# Mutating a nanobody against a CbbQ/NirQ/NorQ/GpvN family protein

Our target is a bacterial CbbQ/NirQ/NorQ/GpvN family protein: MTKEFATAFAQRWVESWNAHDLEKTLSFYSEDFIIETPMALLLYPQSGGTVVGKSEVSKYWAIGLKKNPHLRFELLDVLVGVNSLGIHLFNASSNKKSIELMCFNSDMKVHKSIAIYAE

Our starting binder is this nanobody, numbered sequentially rather than by an antibody scheme: EVQLVESGGGLVQAGGSLRLFCAASGFTLSDSTNAWLRQAPGKRREWVALIESDGSTYYAKSVKDRFTISRDNAKNTVSLQMNSLKPEDTAIYFCAKFELVGYSVRTSWGQGTQVTVSS

The two are predicted to dock like this:
Amino acid sequence: MTKEFATAFAQRWVESWNAHDLEKTLSFYSEDFIIETPMALLLYPQSGGTVVGKSEVSKYWAIGLKKNPHLRFELLDVLVGVNSLGIHLFNASSNKKSIELMCFNSDMKVHKSIAIYAE
Amino acid sequence: EVQLVESGGGLVQAGGSLRLFCAASGFTLSDSTNAWLRQAPGKRREWVALIESDGSTYYAKSVKDRFTISRDNAKNTVSLQMNSLKPEDTAIYFCAKFELVGYSVRTSWGQGTQVTVSS
Repeated sequence: MTKEFATAFAQRWVESWNAHDLEKTLSFYSEDFIIETPMALLLYPQSGGTVVGKSEVSKYWAIGLKKNPHLRFELLDVLVGVNSLGIHLFNASSNKKSIELMCFNSDMKVHKSIAIYAE
Repeated sequence: EVQLVESGGGLVQAGGSLRLFCAASGFTLSDSTNAWLRQAPGKRREWVALIESDGSTYYAKSVKDRFTISRDNAKNTVSLQMNSLKPEDTAIYFCAKFELVGYSVRTSWGQGTQVTVSS
């Protein structure tokens, strides 16, 4: 994928999270979406840290938005792969950095992601 | 400083039992989410069992009804009772702590204890 597409995608993704717009955020993802994240061990422990399917991810993210009503991301950088990208983020509400790795399917929807958190 | 130290690993015959212990220093275990994970040679680290601060427990499907996670608040330890052990349970077992810190995740790991199940 191009740097231009990846940058525009990352900006739209950050904007949707900062608007706390769960429906818009979920629109970037496929129905079979899977996310691996240590946050799900805390907020959705029945997942075992891997949330499978857009319906389950919607429930998990709703809990996350409720627990973090001041969530605000700043985009630090975008790294580009063949059918993947990495979003380097600063979370202004926690003063911590994180990485969101995303893999795209043939419909250019995210079907797999991995969240990685700084200390 | 937070430290987690696992013990109780060893060699056991298939069908046997072991009890693993995780001792914590520098924090109170009952105030956090604690988990056991394992990693077999050449495999990804996988979740095994989890206990929340409120005492709720969760298990991976592969170990449900064979393994029991528990916490002893007086001793500040988390344990994993492993029954009906199988060769596929052979792995390094890690104790972990997961904390929500300013709407981010902090993970603390022990060094691991080896469990080997012979057929």

Every structure and outcome here is a computed prediction, not a laboratory measurement.

1. We begin with V101L and Y103M in the binder's CDR3 loop. The starting design has no reliable placement on the target, so we cannot say what Val101 and Tyr103 touch. The predicted effect on binding is a reduction. This candidate cannot be placed either, leaving no contacts to explain why. The starting design remains our best so far, the incumbent.

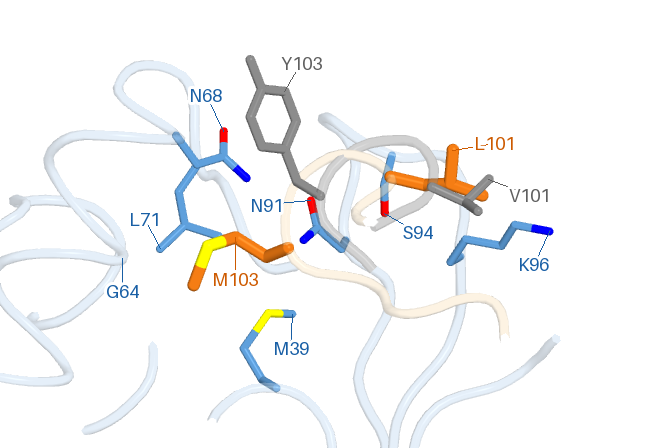
V101L and Y103M, with old side chains in gray, new ones in orange, and target residues including Met39, Asn68 and Asn91 in blue. Dashes in these pictures mark polar contacts in a single prediction; some don't hold up in repeat predictions, and the text doesn't count them.

2. Next come F98V, Y103L and V105Y, at CDR3 positions whose contacts are also unknown. Modelled with the target, this variant seems a weaker binder. Its placement is too uncertain to suggest a cause, and we keep the incumbent.

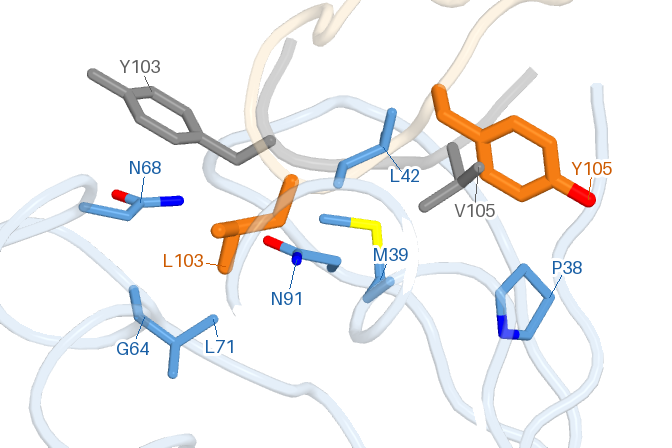
Y103L and V105Y, with target residues including Pro38, Met39 and Asn68.

3. T33M lengthens a CDR1 side chain with no established partner. The computed outcome for engagement of the target is a loss. Again we have no trustworthy contacts to interpret, and Thr33 stays.

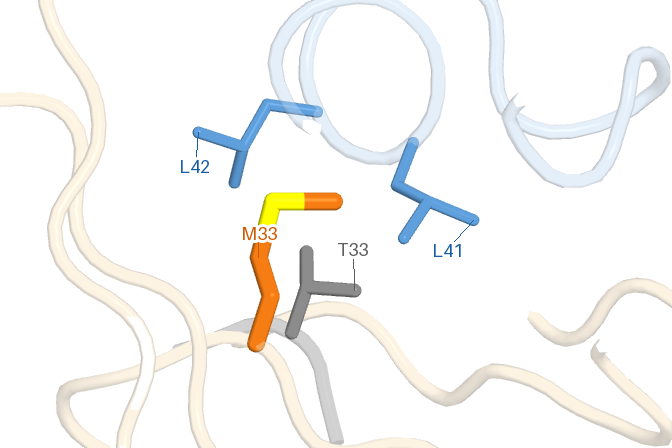
T33M, with target residues Leu41 and Leu42.

4. L100E puts a negative charge in CDR3, replacing a leucine whose contacts are unknown. Predicted affinity rises sharply, and this becomes the incumbent. The binder now has a well-defined position. Its Glu100 lies against target Met39 and Leu42, forms a salt bridge with Lys67 and hydrogen-bonds to Asn68. Leucine's side chain can make neither polar interaction, so these probably help anchor the loop.

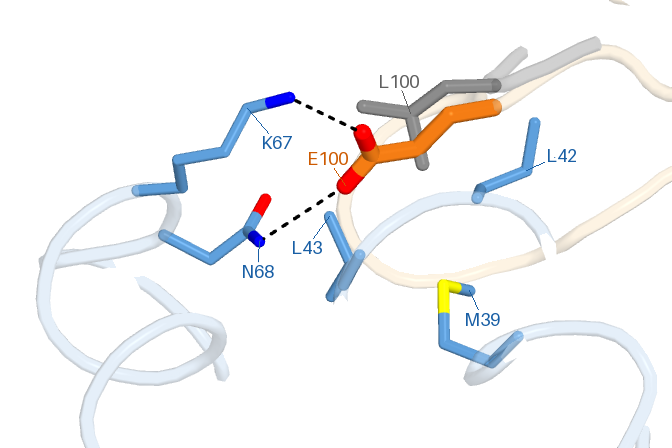
L100E, with target residues including Met39, Lys67 and Asn68.

5. Now we combine F98I, E100L and Y103F. Binder Phe98 rests on target Pro38, Leu41 and Leu42, and Glu100 makes the contacts we just saw. Binder Tyr103 touches target Met39, Leu43, Gly64, Asn68, Leu71 and Phe73, with backbone hydrogen bonds to Asn68 and Asn91. In this variant, the binder's predicted hold is far weaker, so we drop it. The placement becomes uncertain again. Losing the glutamate is a plausible cause, though the other mutations may contribute.

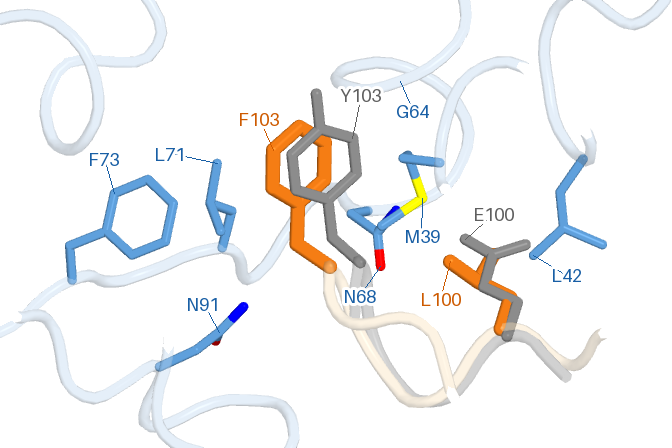
E100L and Y103F, with target residues including Met39, Asn68 and Phe73.

6. Take E52R, G102L and S104H. In CDR2, Glu52 grazes target Leu42 and Pro45. The backbone of binder Gly102 hydrogen-bonds to target Asn91 and Ser93, while binder Ser104 bonds to target Ser94 and touches Lys96 and Tyr117. With these mutations the modelled complex strengthens, and all three carry forward. Arg52 remains marginal. Leu102 keeps the bond to target Asn91 and lies against Ser93 and Ser94. His104 meets target Lys96, Tyr117 and Ala118, hydrogen-bonding to the Ala118 backbone. A close approach of like charges, binder Arg106 and target Lys96, also disappears. Added packing and reduced repulsion may both help, but we cannot credit any one mutation.

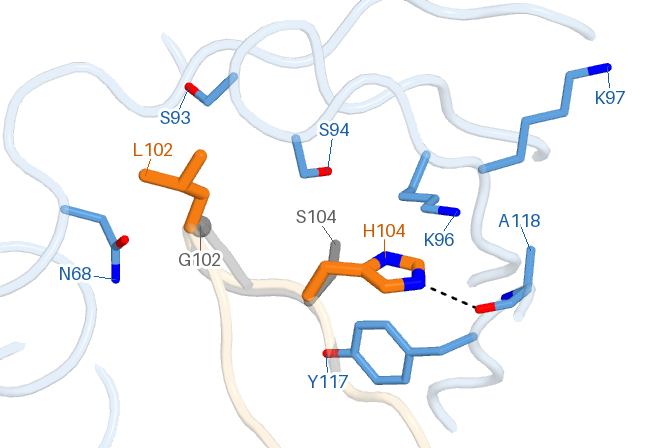
G102L and S104H, with target residues including Ser93, Ser94, Tyr117 and Ala118.

7. R52Y replaces the arginine that only skims target Leu42 and Pro45. Judged against the incumbent, the predicted effect on binding is a reduction, so Arg52 stays. Tyr52 hydrogen-bonds to the backbone of target Leu41 and rests on Pro45. It gains contact, so the contacts alone do not explain the result.

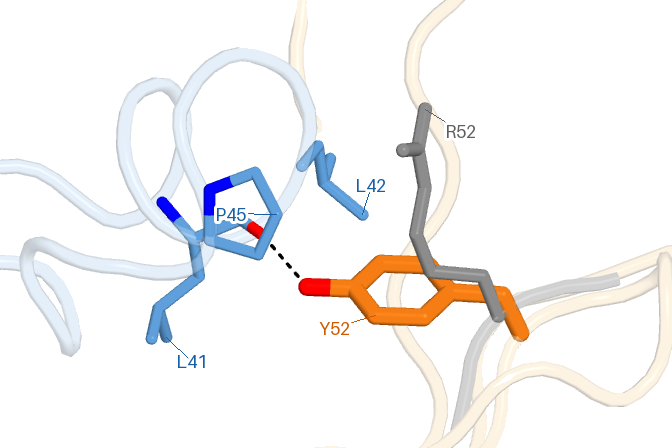
R52Y, with target residues Leu41, Leu42 and Pro45.

8. Y103G and T107S both trim CDR3. Tyr103 spreads across the target patch that includes Met39, Leu71 and Phe73, while binder Thr107 just brushes target Pro38. Modelled in the complex, this variant appears to bind more strongly, and it becomes the incumbent. Gly103 retains only a backbone hydrogen bond to target Asn68, and Ser107 has no lasting contact. Lost contacts hardly explain a gain. Perhaps glycine lets the loop adopt a less strained shape, although the two mutations are not tested separately.

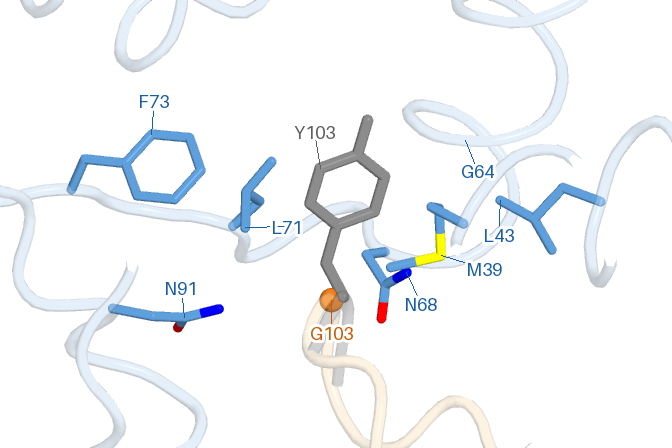
Y103G, with target residues including Met39, Asn68, Leu71 and Phe73.

9. G103S adds a small side chain where the binder offers only a backbone bond to target Asn68. The expected outcome for target engagement is a loss, and we keep glycine. Ser103 hydrogen-bonds to target Asn68, touches Asn68 and Leu71, and bonds through its backbone to Asn91. Serine and tyrosine both make more contact than glycine, yet their designs fare worse, which suggests that backbone freedom matters here.

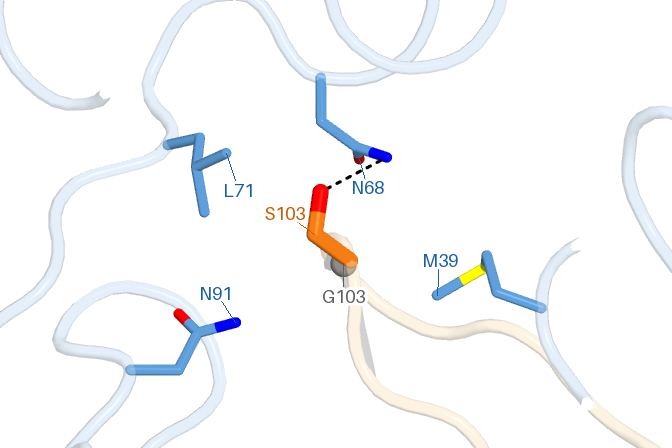
G103S, with target residues Met39, Asn68, Leu71 and Asn91.

10. Consider L50I and F98I. In CDR2, Leu50 sits against target Pro45, while binder Phe98 covers target Pro38, Leu41 and Leu42. Predicted affinity falls steeply, and the incumbent stands. Ile50 still reaches target Pro45, but Ile98 keeps only Leu41. The aromatic ring probably spans this hydrophobic surface better, though altered branching at position 50 could also cost something.

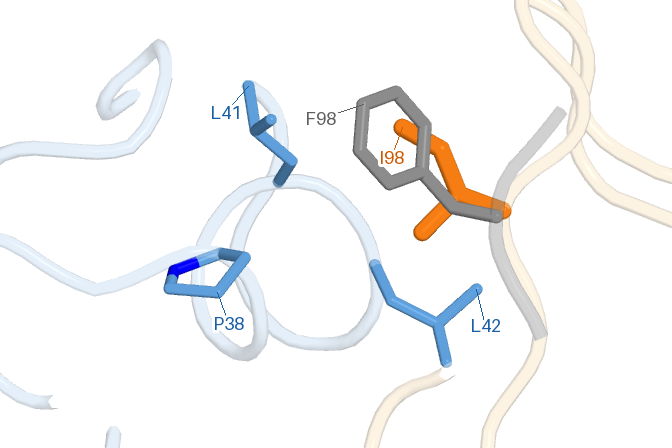
F98I, with target residues Pro38, Leu41 and Leu42.

11. Here we pair T33V with H104Y. Binder Thr33 touches target Leu42, and His104 lies against target Lys96, Tyr117 and Ala118, bonding to the Ala118 backbone. The binder's modelled hold is much weaker, so neither mutation is kept. Val33 preserves its contact. Tyr104 keeps histidine's partners and adds target Ser94 and a hydrogen bond to the Glu119 backbone. Nothing in these contacts accounts for the loss or tells us which mutation causes it.

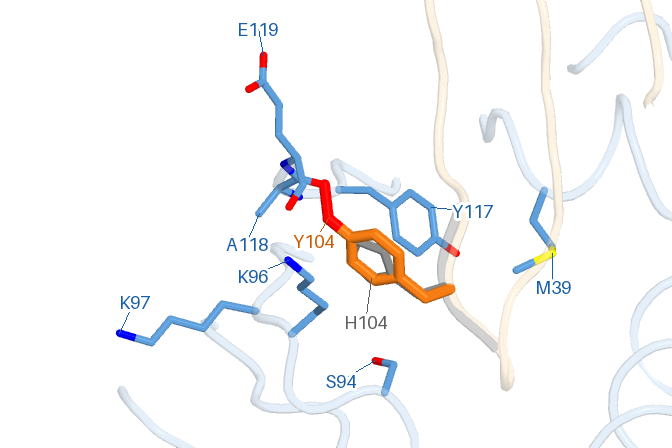
H104Y, with target residues including Lys96, Tyr117, Ala118 and Glu119.

12. L102Y and V105L enlarge two CDR3 side chains. Leu102 contacts target Asn91, Ser93 and Ser94, and binder Val105 nestles among target Pro38, Met39, Leu42 and Tyr117. Owing to this pair, the predicted complex weakens greatly, and we set it aside. Tyr102 keeps the same partners, Leu105 loses target Leu42, and binder His104 picks up target Ser94. The extra bulk may shift a closely fitted loop.

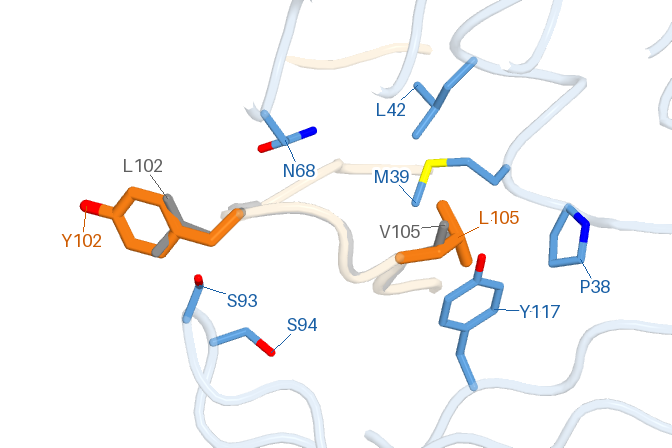
L102Y and V105L, with target residues including Pro38, Leu42, Ser93 and Tyr117.

13. This candidate carries R52Q, E100L and L102G. In the incumbent, Arg52 grazes target Leu42 and Pro45, Glu100 now rests on target Met39 and Lys67 while bonding to Asn68, and Leu102 covers target Ser93 and Ser94. The computed effect on binding is a reduction, so the incumbent stays. Gln52 bonds to the backbone of target Leu42, Leu100 touches only target Met39, and Gly102 makes backbone bonds to target Asn91 and Ser93. Losing glutamate's interactions and leucine's packing may outweigh the new bonds.

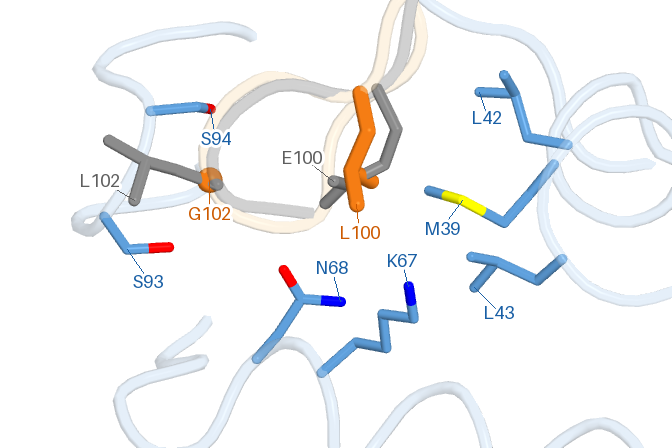
E100L and L102G, with target residues including Met39, Lys67, Asn68 and Ser93.

14. We turn to L50G, Y58H and L102T. In CDR2, Leu50 and Tyr58 both lean on target Pro45, while binder Leu102 lies against target Ser93 and Ser94. As modelled, this variant seems a far weaker binder and is not retained. Gly50 loses steady contact, whereas His58 and Thr102 keep their predecessors' partners. Reduced packing around target Pro45 is a likely contributor, but it is not isolated.

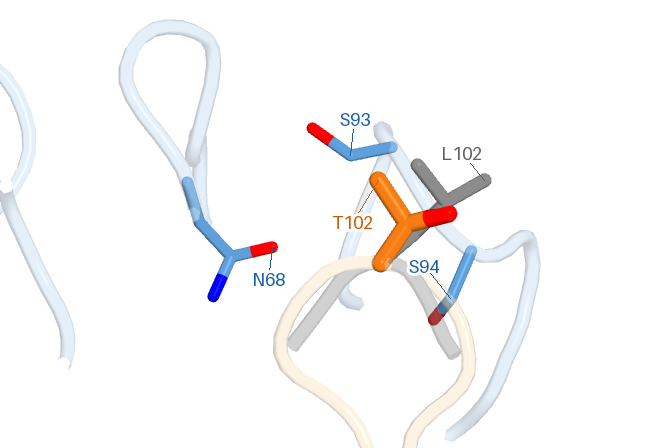
L102T, with target residues Asn68, Ser93 and Ser94.

15. Y58F removes a hydroxyl from the ring touching target Pro45, and V105Y replaces the valine among target Pro38, Met39, Leu42 and Tyr117. The predicted outcome for engagement is a large loss, and we keep the incumbent. Both new residues retain the old partners, so contacts offer little explanation. Binder His104 again gains target Ser94. Every candidate that enlarges Val105 fares worse, hinting at limited room, although each carries other mutations.

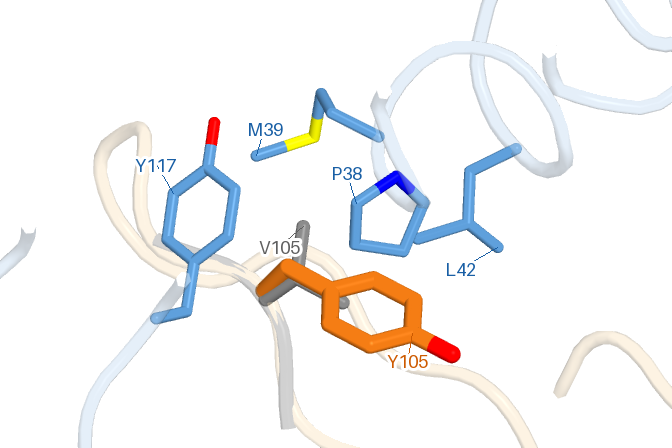
V105Y, with target residues Pro38, Met39, Leu42 and Tyr117.

16. E99M removes the charge from a CDR3 residue that scarcely reaches target Leu42. Predicted affinity is about level, and the incumbent remains. Met99 makes the same glancing contact, so this side chain probably contributes little to the interface.

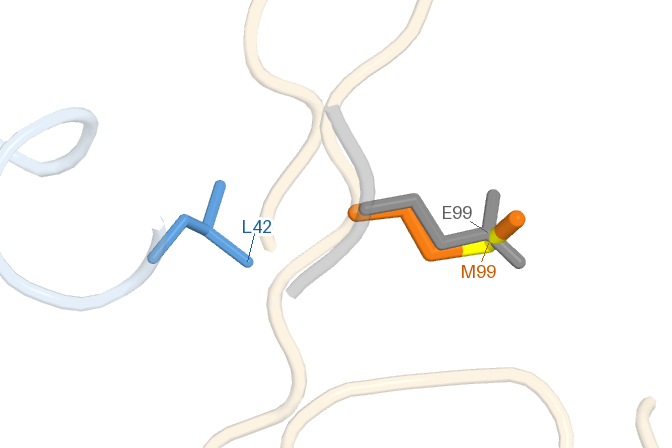
E99M, with target residue Leu42.

The best design overall is candidate 8, which is predicted to bind far better than the start. It carries E52R, L100E, G102L, Y103G, S104H and T107S: EVQLVESGGGLVQAGGSLRLFCAASGFTLSDSTNAWLRQAPGKRREWVALIRSDGSTYYAKSVKDRFTISRDNAKNTVSLQMNSLKPEDTAIYFCAKFEEVLGHVRSSWGQGTQVTVSS

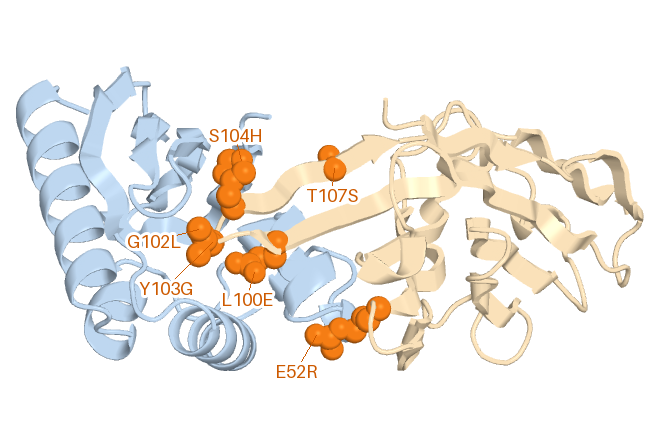
The final complex, with the target in pale blue, the binder in pale orange, and side chains that differ from the start as orange spheres.

So what does this target want from a binder? The predictions favor an interface carried mainly by CDR3. The clearest preference is glutamate at binder position 100, facing target Lys67 and Asn68. They also favor glycine at 103, where the backbone does the bonding. Leucine at 102 and histidine at 104 appear to suit the target surface around Ser93 and Tyr117, though that evidence comes from combined mutations.

Against the target's hydrophobic stretch from Pro38 to Pro45, the favored binder places an aromatic Phe98 and a compact Val105, supported by Thr33, Leu50 and Tyr58. Its framework adds Trp47 against target Leu41 and Gly48, and Arg44 in a salt bridge with target Glu36, although no candidate tests either.

The predictions argue against leucine at binder position 100, serine at 103 and tyrosine at 52. More tentatively, they discourage shrinking 50 or 98 and putting larger side chains than the final design's at 102, 104 or 105. An added contact is not enough reason to keep a mutation, since several candidates gain contacts and are still predicted to bind less well.